# Nanobody contacts on a cupin domain

The target is an (S)-ureidoglycine aminohydrolase cupin domain-containing protein from Actinomycetota. Its site combined strands and loops rich in acidic residues with a helical segment, and the binder, a 122-residue nanobody, engaged it mainly through CDR3.

Target sequence: MRAFSVRDAVLEADELDPAQIVSGTPAVSVLELGEGRGIWEITPGVVTDVEHDEIFVVLSGRATIEVEGGPAIEVGPGDVCLLDAGARTTWTVHETLRKVYQAH

Starting nanobody: QVQLVESGGGVVQAGGSLRLSCAASGSLSSNHHWAWYRQAPGNVRRLVAAIKSFDGSTNYEDSVRGRFTISRDNAENTVSLQMNSLKPEDTAIYYCNVVWYKHGGSSGRESWGQGTQVTVSS

All structures and binding changes here were computed, and none was measured in the lab. Numbering is sequential along each chain, not by an antibody scheme. Each trial edited the nanobody and was compared with the parent sequence, the best design up to that point.

## CDR3 side chains

In trial 1, predicted binding deteriorated after R109F. Binder Arg109 had formed a salt bridge with target Glu15, which phenylalanine cannot make. The edited complex could not be modelled reliably, so the lost charge pair was only a plausible cause. The edit was dropped.

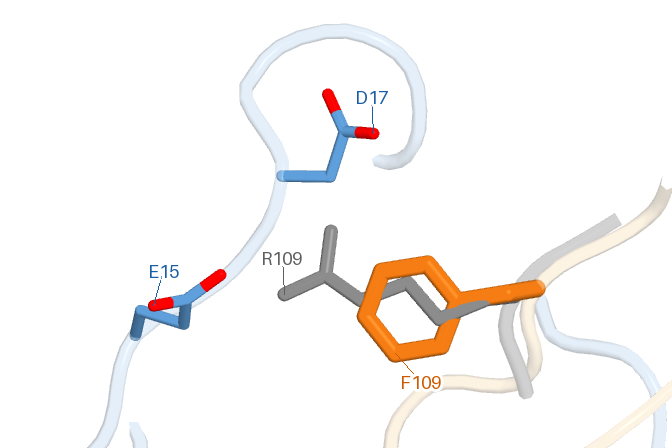
R109F near target Glu15 and Asp17, with the old side chain gray, the new one orange and target residues blue. Dashes in these pictures mark polar contacts in a single prediction; the text counts only contacts that most of the models share.

In trial 2, H103K brought a predicted loss in affinity and was discarded. Binder His103 had rested against target Val30 and Glu32. The new placement was uncertain, but a flat ring may suit this strand surface better than a flexible lysine, despite the nearby acid.

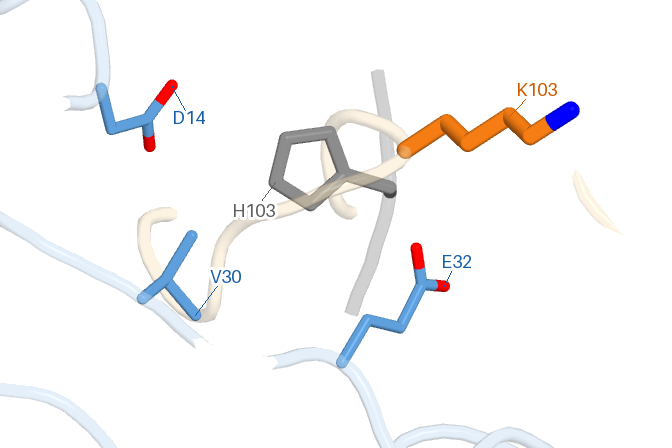
H103K with target Asp14, Val30 and Glu32.

For S107T in trial 3, the tentative prediction was improved binding. Threonine preserved the serine's hydrogen bond to target Gln20 and added packing against Gln20 and Asp49, probably thanks to its extra methyl group. Binder His33 lost its contact with target Ala85. This design became the parent sequence.

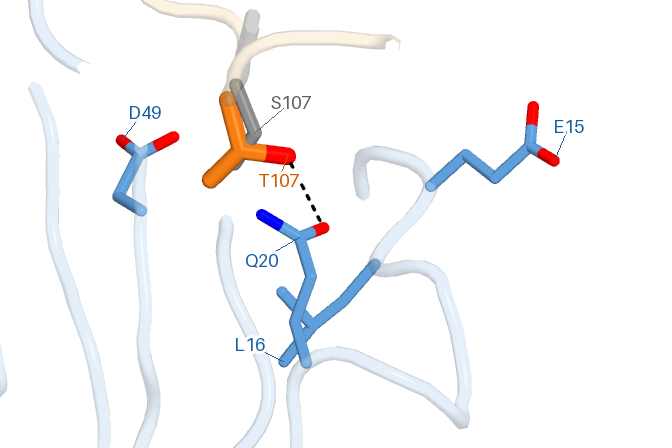
S107T with target Glu15, Leu16, Gln20 and Asp49.

## CDR1, CDR2 and the flanks of CDR3

In trial 4, N31M+H33L+R109F yielded a binder predicted to be tighter, and all three edits were carried forward. In CDR1, Met31 kept the asparagine's contact with target His104 but not its hydrogen bond to His52. Leu33 gave up the histidine's hydrogen bond to the target Glu51 backbone and only grazed Ala85 and Gly86. Binder Phe109 lay against target Glu15 in place of the salt bridge. Since R109F alone had fared worse, its effect apparently depended on context. The contacts did not explain the gain.

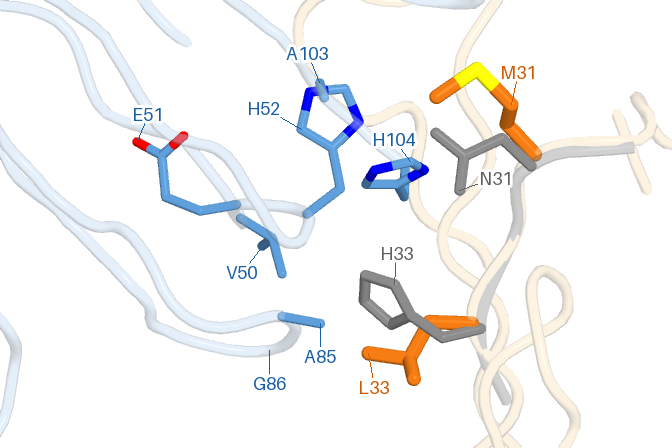
N31M+H33L with target Glu51, His52, Ala85, Gly86 and His104.

In trial 5, predicted binding deteriorated sharply after K102G+G108E, and the pair was rejected. Binder Lys102 had formed a salt bridge with target Glu15, and Gly108 a backbone hydrogen bond to target Asp49. No dependable structure emerged. Removing a positive charge and placing a negative one beside an aspartate could each have hurt.

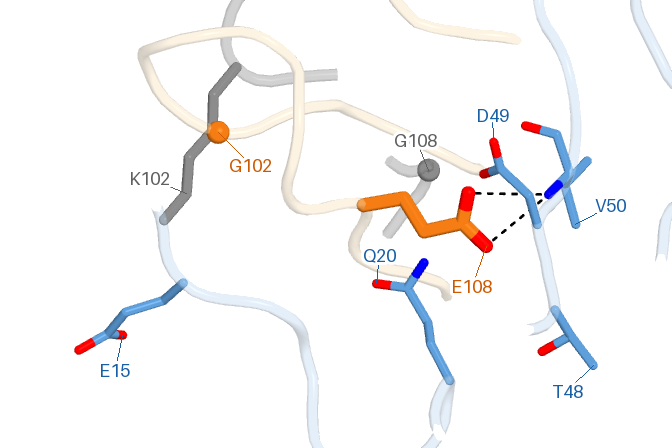
K102G+G108E with target Glu15, Gln20, Asp49 and Val50.

In trial 6, F54L+G108Y+E110Y led to a large predicted loss in affinity and was not kept. Phe54 in CDR2 had contacted target His104, and Glu110 in CDR3 had paired with target Arg88. The binding mode became uncertain. Tyrosine could not replace that charge pair, and a second tyrosine may have crowded the approach to target Asp49.

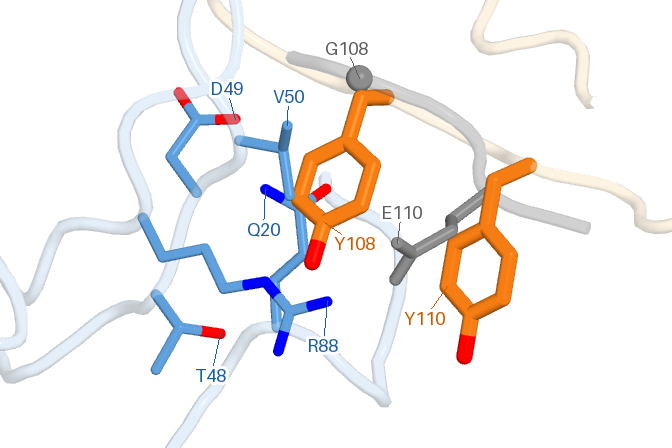
G108Y+E110Y with target Gln20, Asp49, Val50 and Arg88.

For K102L+G104L+F109R in trial 7, binding was provisionally predicted to be much reduced. Binder Leu102 lost the salt bridge and hardly reached target Glu15, although Arg109 regained its own and contacted Asp17. Binder Leu104 met target Gly36, Ala103 and His104, while the glycine's backbone hydrogen bond to target His52 passed to binder Gly105. Binder Met31 and Phe54 lost contact with target His104, and Lys52 with Ala85. The bulky leucine may have displaced the neighbouring loops. The parent sequence stood.

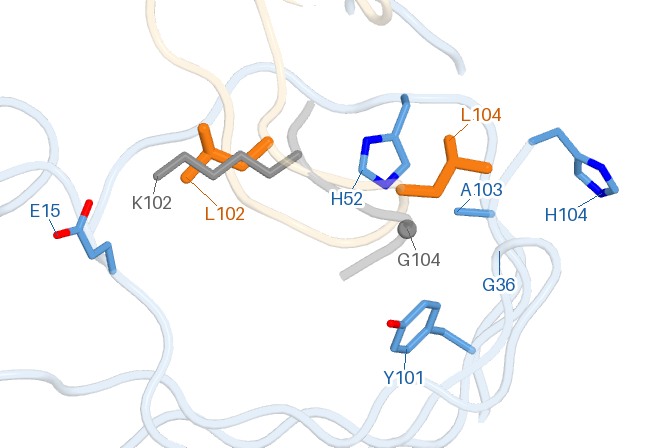
K102L+G104L with target Glu15, Gly36, His52, Ala103 and His104.

## The CDR3 stem and the target strand at Val50

In trial 8, W100G yielded a binder predicted to be far looser, with no well-defined position on the target, and was dropped. Binder Trp100 had made no persistent target contact, so direct contacts did not explain the result. Its ring may have supported CDR3, which a glycine would leave more flexible.

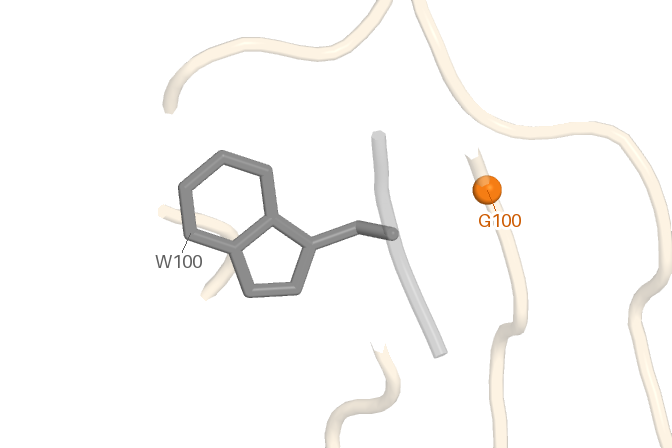
W100G, with no target residue close enough to be drawn.

In trial 9, predicted binding fell steeply after Y101N, which was discarded. Binder Tyr101 had hydrogen-bonded to the backbone of target Val50 and Glu51 and leaned against His52. The new complex was unreliable. Asparagine can also form hydrogen bonds, but probably lacked the reach and ring surface needed here.

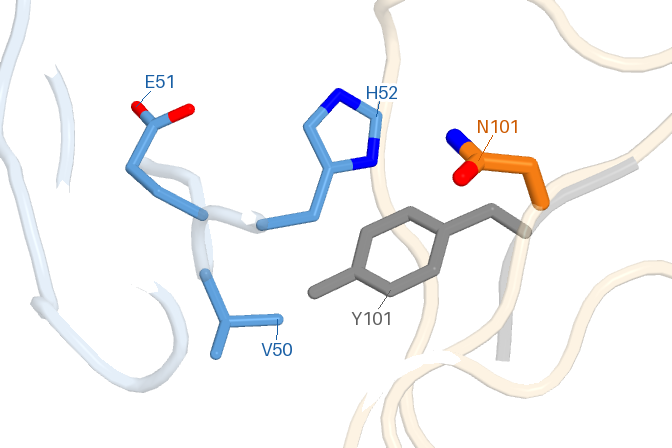
Y101N with target Val50, Glu51 and His52.

In trial 10, Y101T+T107H+E110Q gave a large predicted loss in affinity and no trustworthy structure. The edits removed the binder's tyrosine ring, enlarged the residue facing target Gln20 and Asp49, and neutralised the partner of target Arg88. Any of these could have contributed, and none was kept.

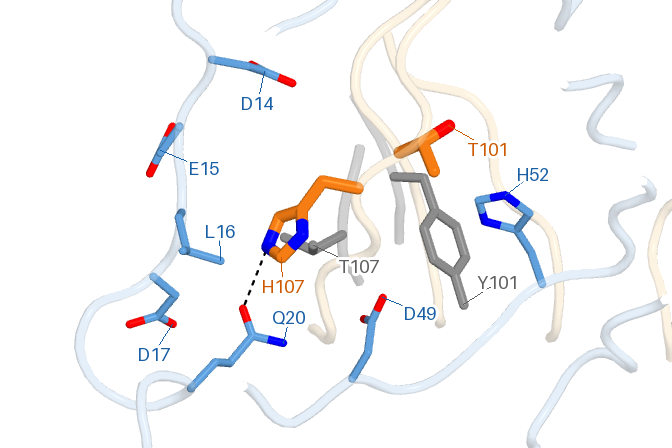
Y101T+T107H with target Leu16, Gln20, Asp49 and His52.

## The middle of CDR3 and neighbouring CDR2

For K102G+G104L+T107S in trial 11, the tentative forecast was greatly reduced binding, and the set was rejected. It removed the lysine paired with target Glu15, added bulk where the binder backbone bonded to target His52, and undid the threonine gain beside Gln20 and Asp49. The complex was too uncertain to show which mattered.

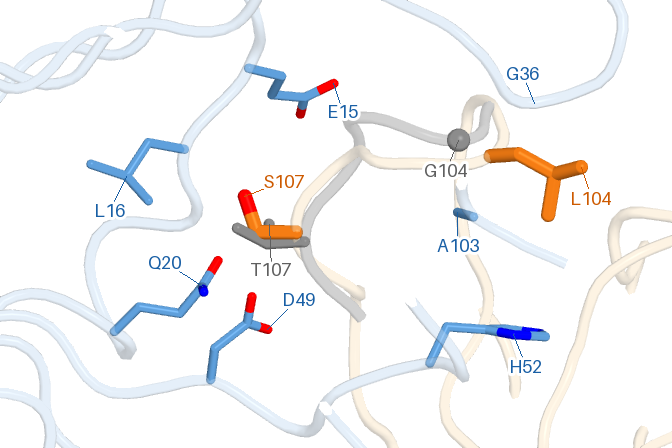
G104L+T107S with target Gln20, Gly36, Asp49, His52 and Ala103.

In trial 12, K52H+Y101V yielded a binder expected to be much looser, and neither edit was retained. Lys52 in CDR2 had paired with target Asp53 and contacted Ala85. A shorter, mostly neutral histidine would struggle to keep that salt bridge, while valine offered neither the ring nor the hydroxyl of binder Tyr101. No clear binding mode was found.

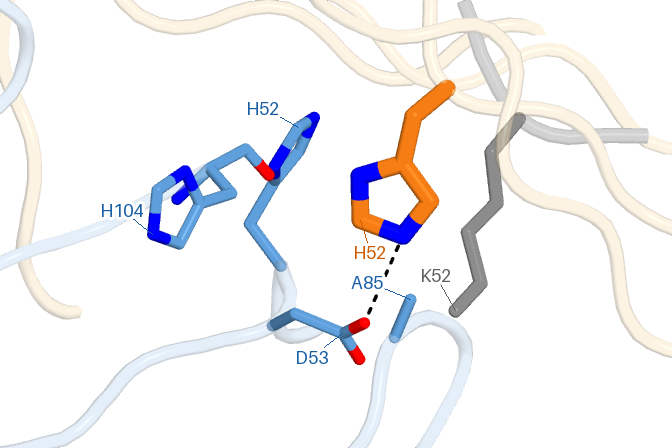
K52H with target His52, Asp53, Ala85 and His104.

In trial 13, predicted binding deteriorated greatly after S106K, which was dropped. Binder Ser106 had only brushed target Asp14 and His52, so lost contacts explained little. The new placement was doubtful, but a long, charged side chain may have been hard to fit at this point in the loop.

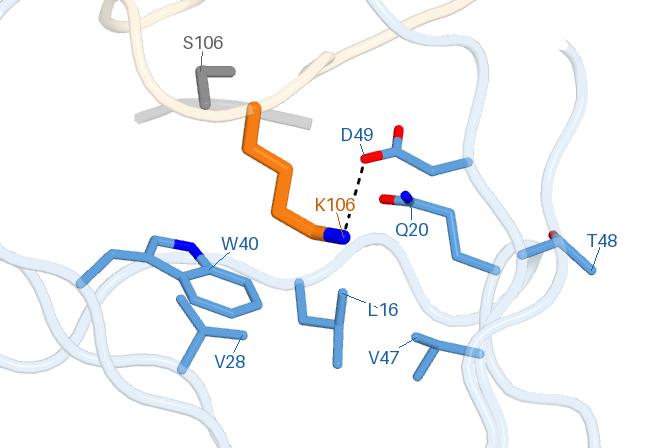
S106K with target Leu16, Gln20, Trp40 and Asp49.

In trial 14, F54L+G104P brought a predicted gain in affinity and became the parent sequence. Binder Leu54 made no lasting target contact, whereas the phenylalanine had met target His104. Binder Pro104 exchanged the glycine's backbone hydrogen bond to target His52 for packing against Gly36. Binder His103 gained contact with target Asp14, and Gly105 lost its backbone hydrogen bond to target Tyr101. Proline may have stiffened the loop without the bulk of leucine, but neither edit was tested alone.

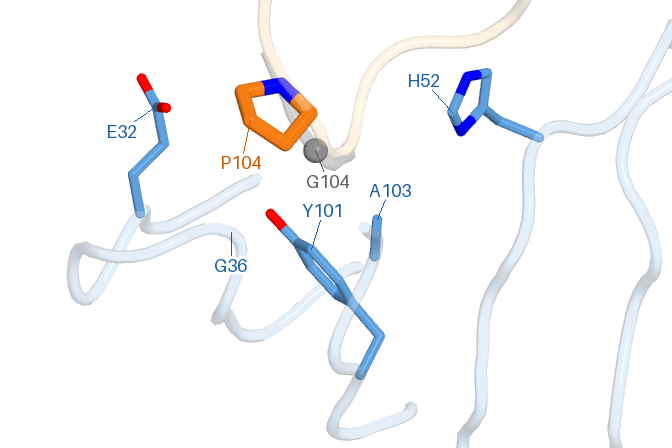
G104P with target Glu32, Gly36, His52, Tyr101 and Ala103.

## CDR3 beside target Gln20 and Asp49

For N97Q+T107H+E110D in trial 15, the provisional prediction was far weaker binding, with no reliable structure. Binder Asn97, at the base of CDR3, had only skimmed target Arg88. Binder Thr107 had fitted against target Leu16 and Asp49 while bonding to Gln20, a space perhaps too tight for histidine. Aspartate kept the charge of binder Glu110 but may have fallen short of target Arg88. The edits were discarded.

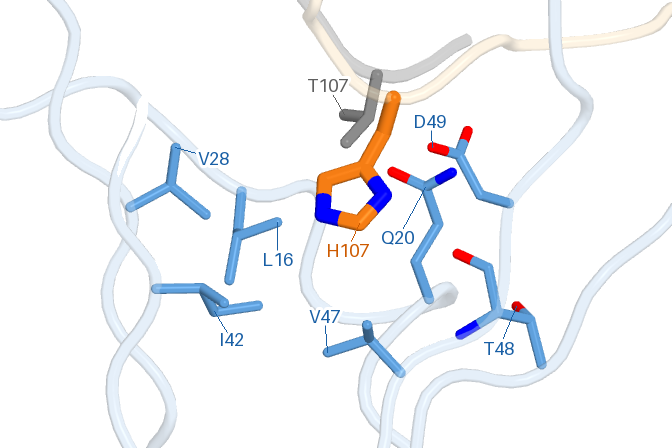
T107H with target Leu16, Gln20, Val47 and Asp49.

In trial 16, G105N+G108V+F109L yielded a binder predicted to be looser and was not adopted. Binder Asn105 kept the glycine's backbone hydrogen bond to target Trp40, added bonds to His52, Glu54 and Lys99, and lay against Trp40 and Tyr101. Binder Val108 moved its backbone bond from target Asp49 to Gln20, which it also contacted. Leu109 only grazed target Asp17, whereas phenylalanine had covered Glu15 and Asp17. Binder Pro104 gained target Ala103, Thr107 traded Asp49 for Asp17, and His103 lost Asp14. The new contacts apparently did not compensate for the shifted loop.

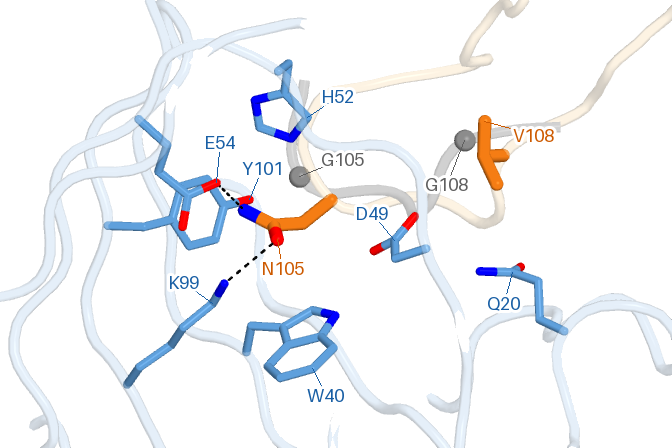
G105N+G108V with target Gln20, Trp40, Asp49, His52, Glu54 and Lys99.

## The whole interface

The best design came from trial 14 and carried N31M+H33L+F54L+G104P+S107T+R109F. Its interface was modelled with confidence, and it was predicted to bind far better than the starting nanobody.

Final nanobody: QVQLVESGGGVVQAGGSLRLSCAASGSLSSMHLWAWYRQAPGNVRRLVAAIKSLDGSTNYEDSVRGRFTISRDNAENTVSLQMNSLKPEDTAIYYCNVVWYKHPGSTGFESWGQGTQVTVSS

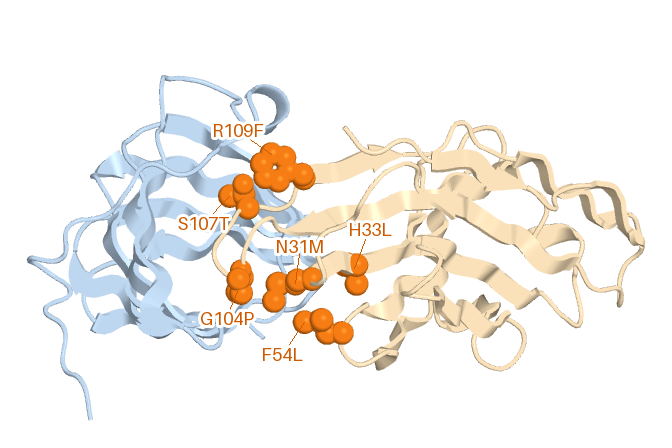
The final complex, with the target pale blue, the binder pale orange and side chains that differ from the start as orange spheres.

The predictions favored a CDR3 with tyrosine at 101 against the target's Val50–His52 stretch, histidine at 103 against Asp14, Val30 and Glu32, and threonine at 107 among Leu16, Gln20 and Asp49. Binder Val99 covered target Val50, and framework Tyr37 bonded to target Arg88. Charges were complementary: binder Lys52 faced target Asp53, Lys102 faced Glu15, and Glu110 faced Arg88, although these positions were only edited alongside others.

The favored loop kept Trp100, a small residue at 106, and glycines at 105 and 108, whose backbones bonded to target Trp40 and Asp49. Pro104 against target Gly36, Met31 against target His52 and His104, and Phe109 against target Glu15 and Asp17 succeeded only in combinations.

The predictions argued against shrinking binder positions 100 or 101 and against lysine at 103 or 106. Less directly, they disfavored breaking the salt bridges at 52, 102 and 110, leucine at 104, histidine at 107, and any of the side chains tried at 108.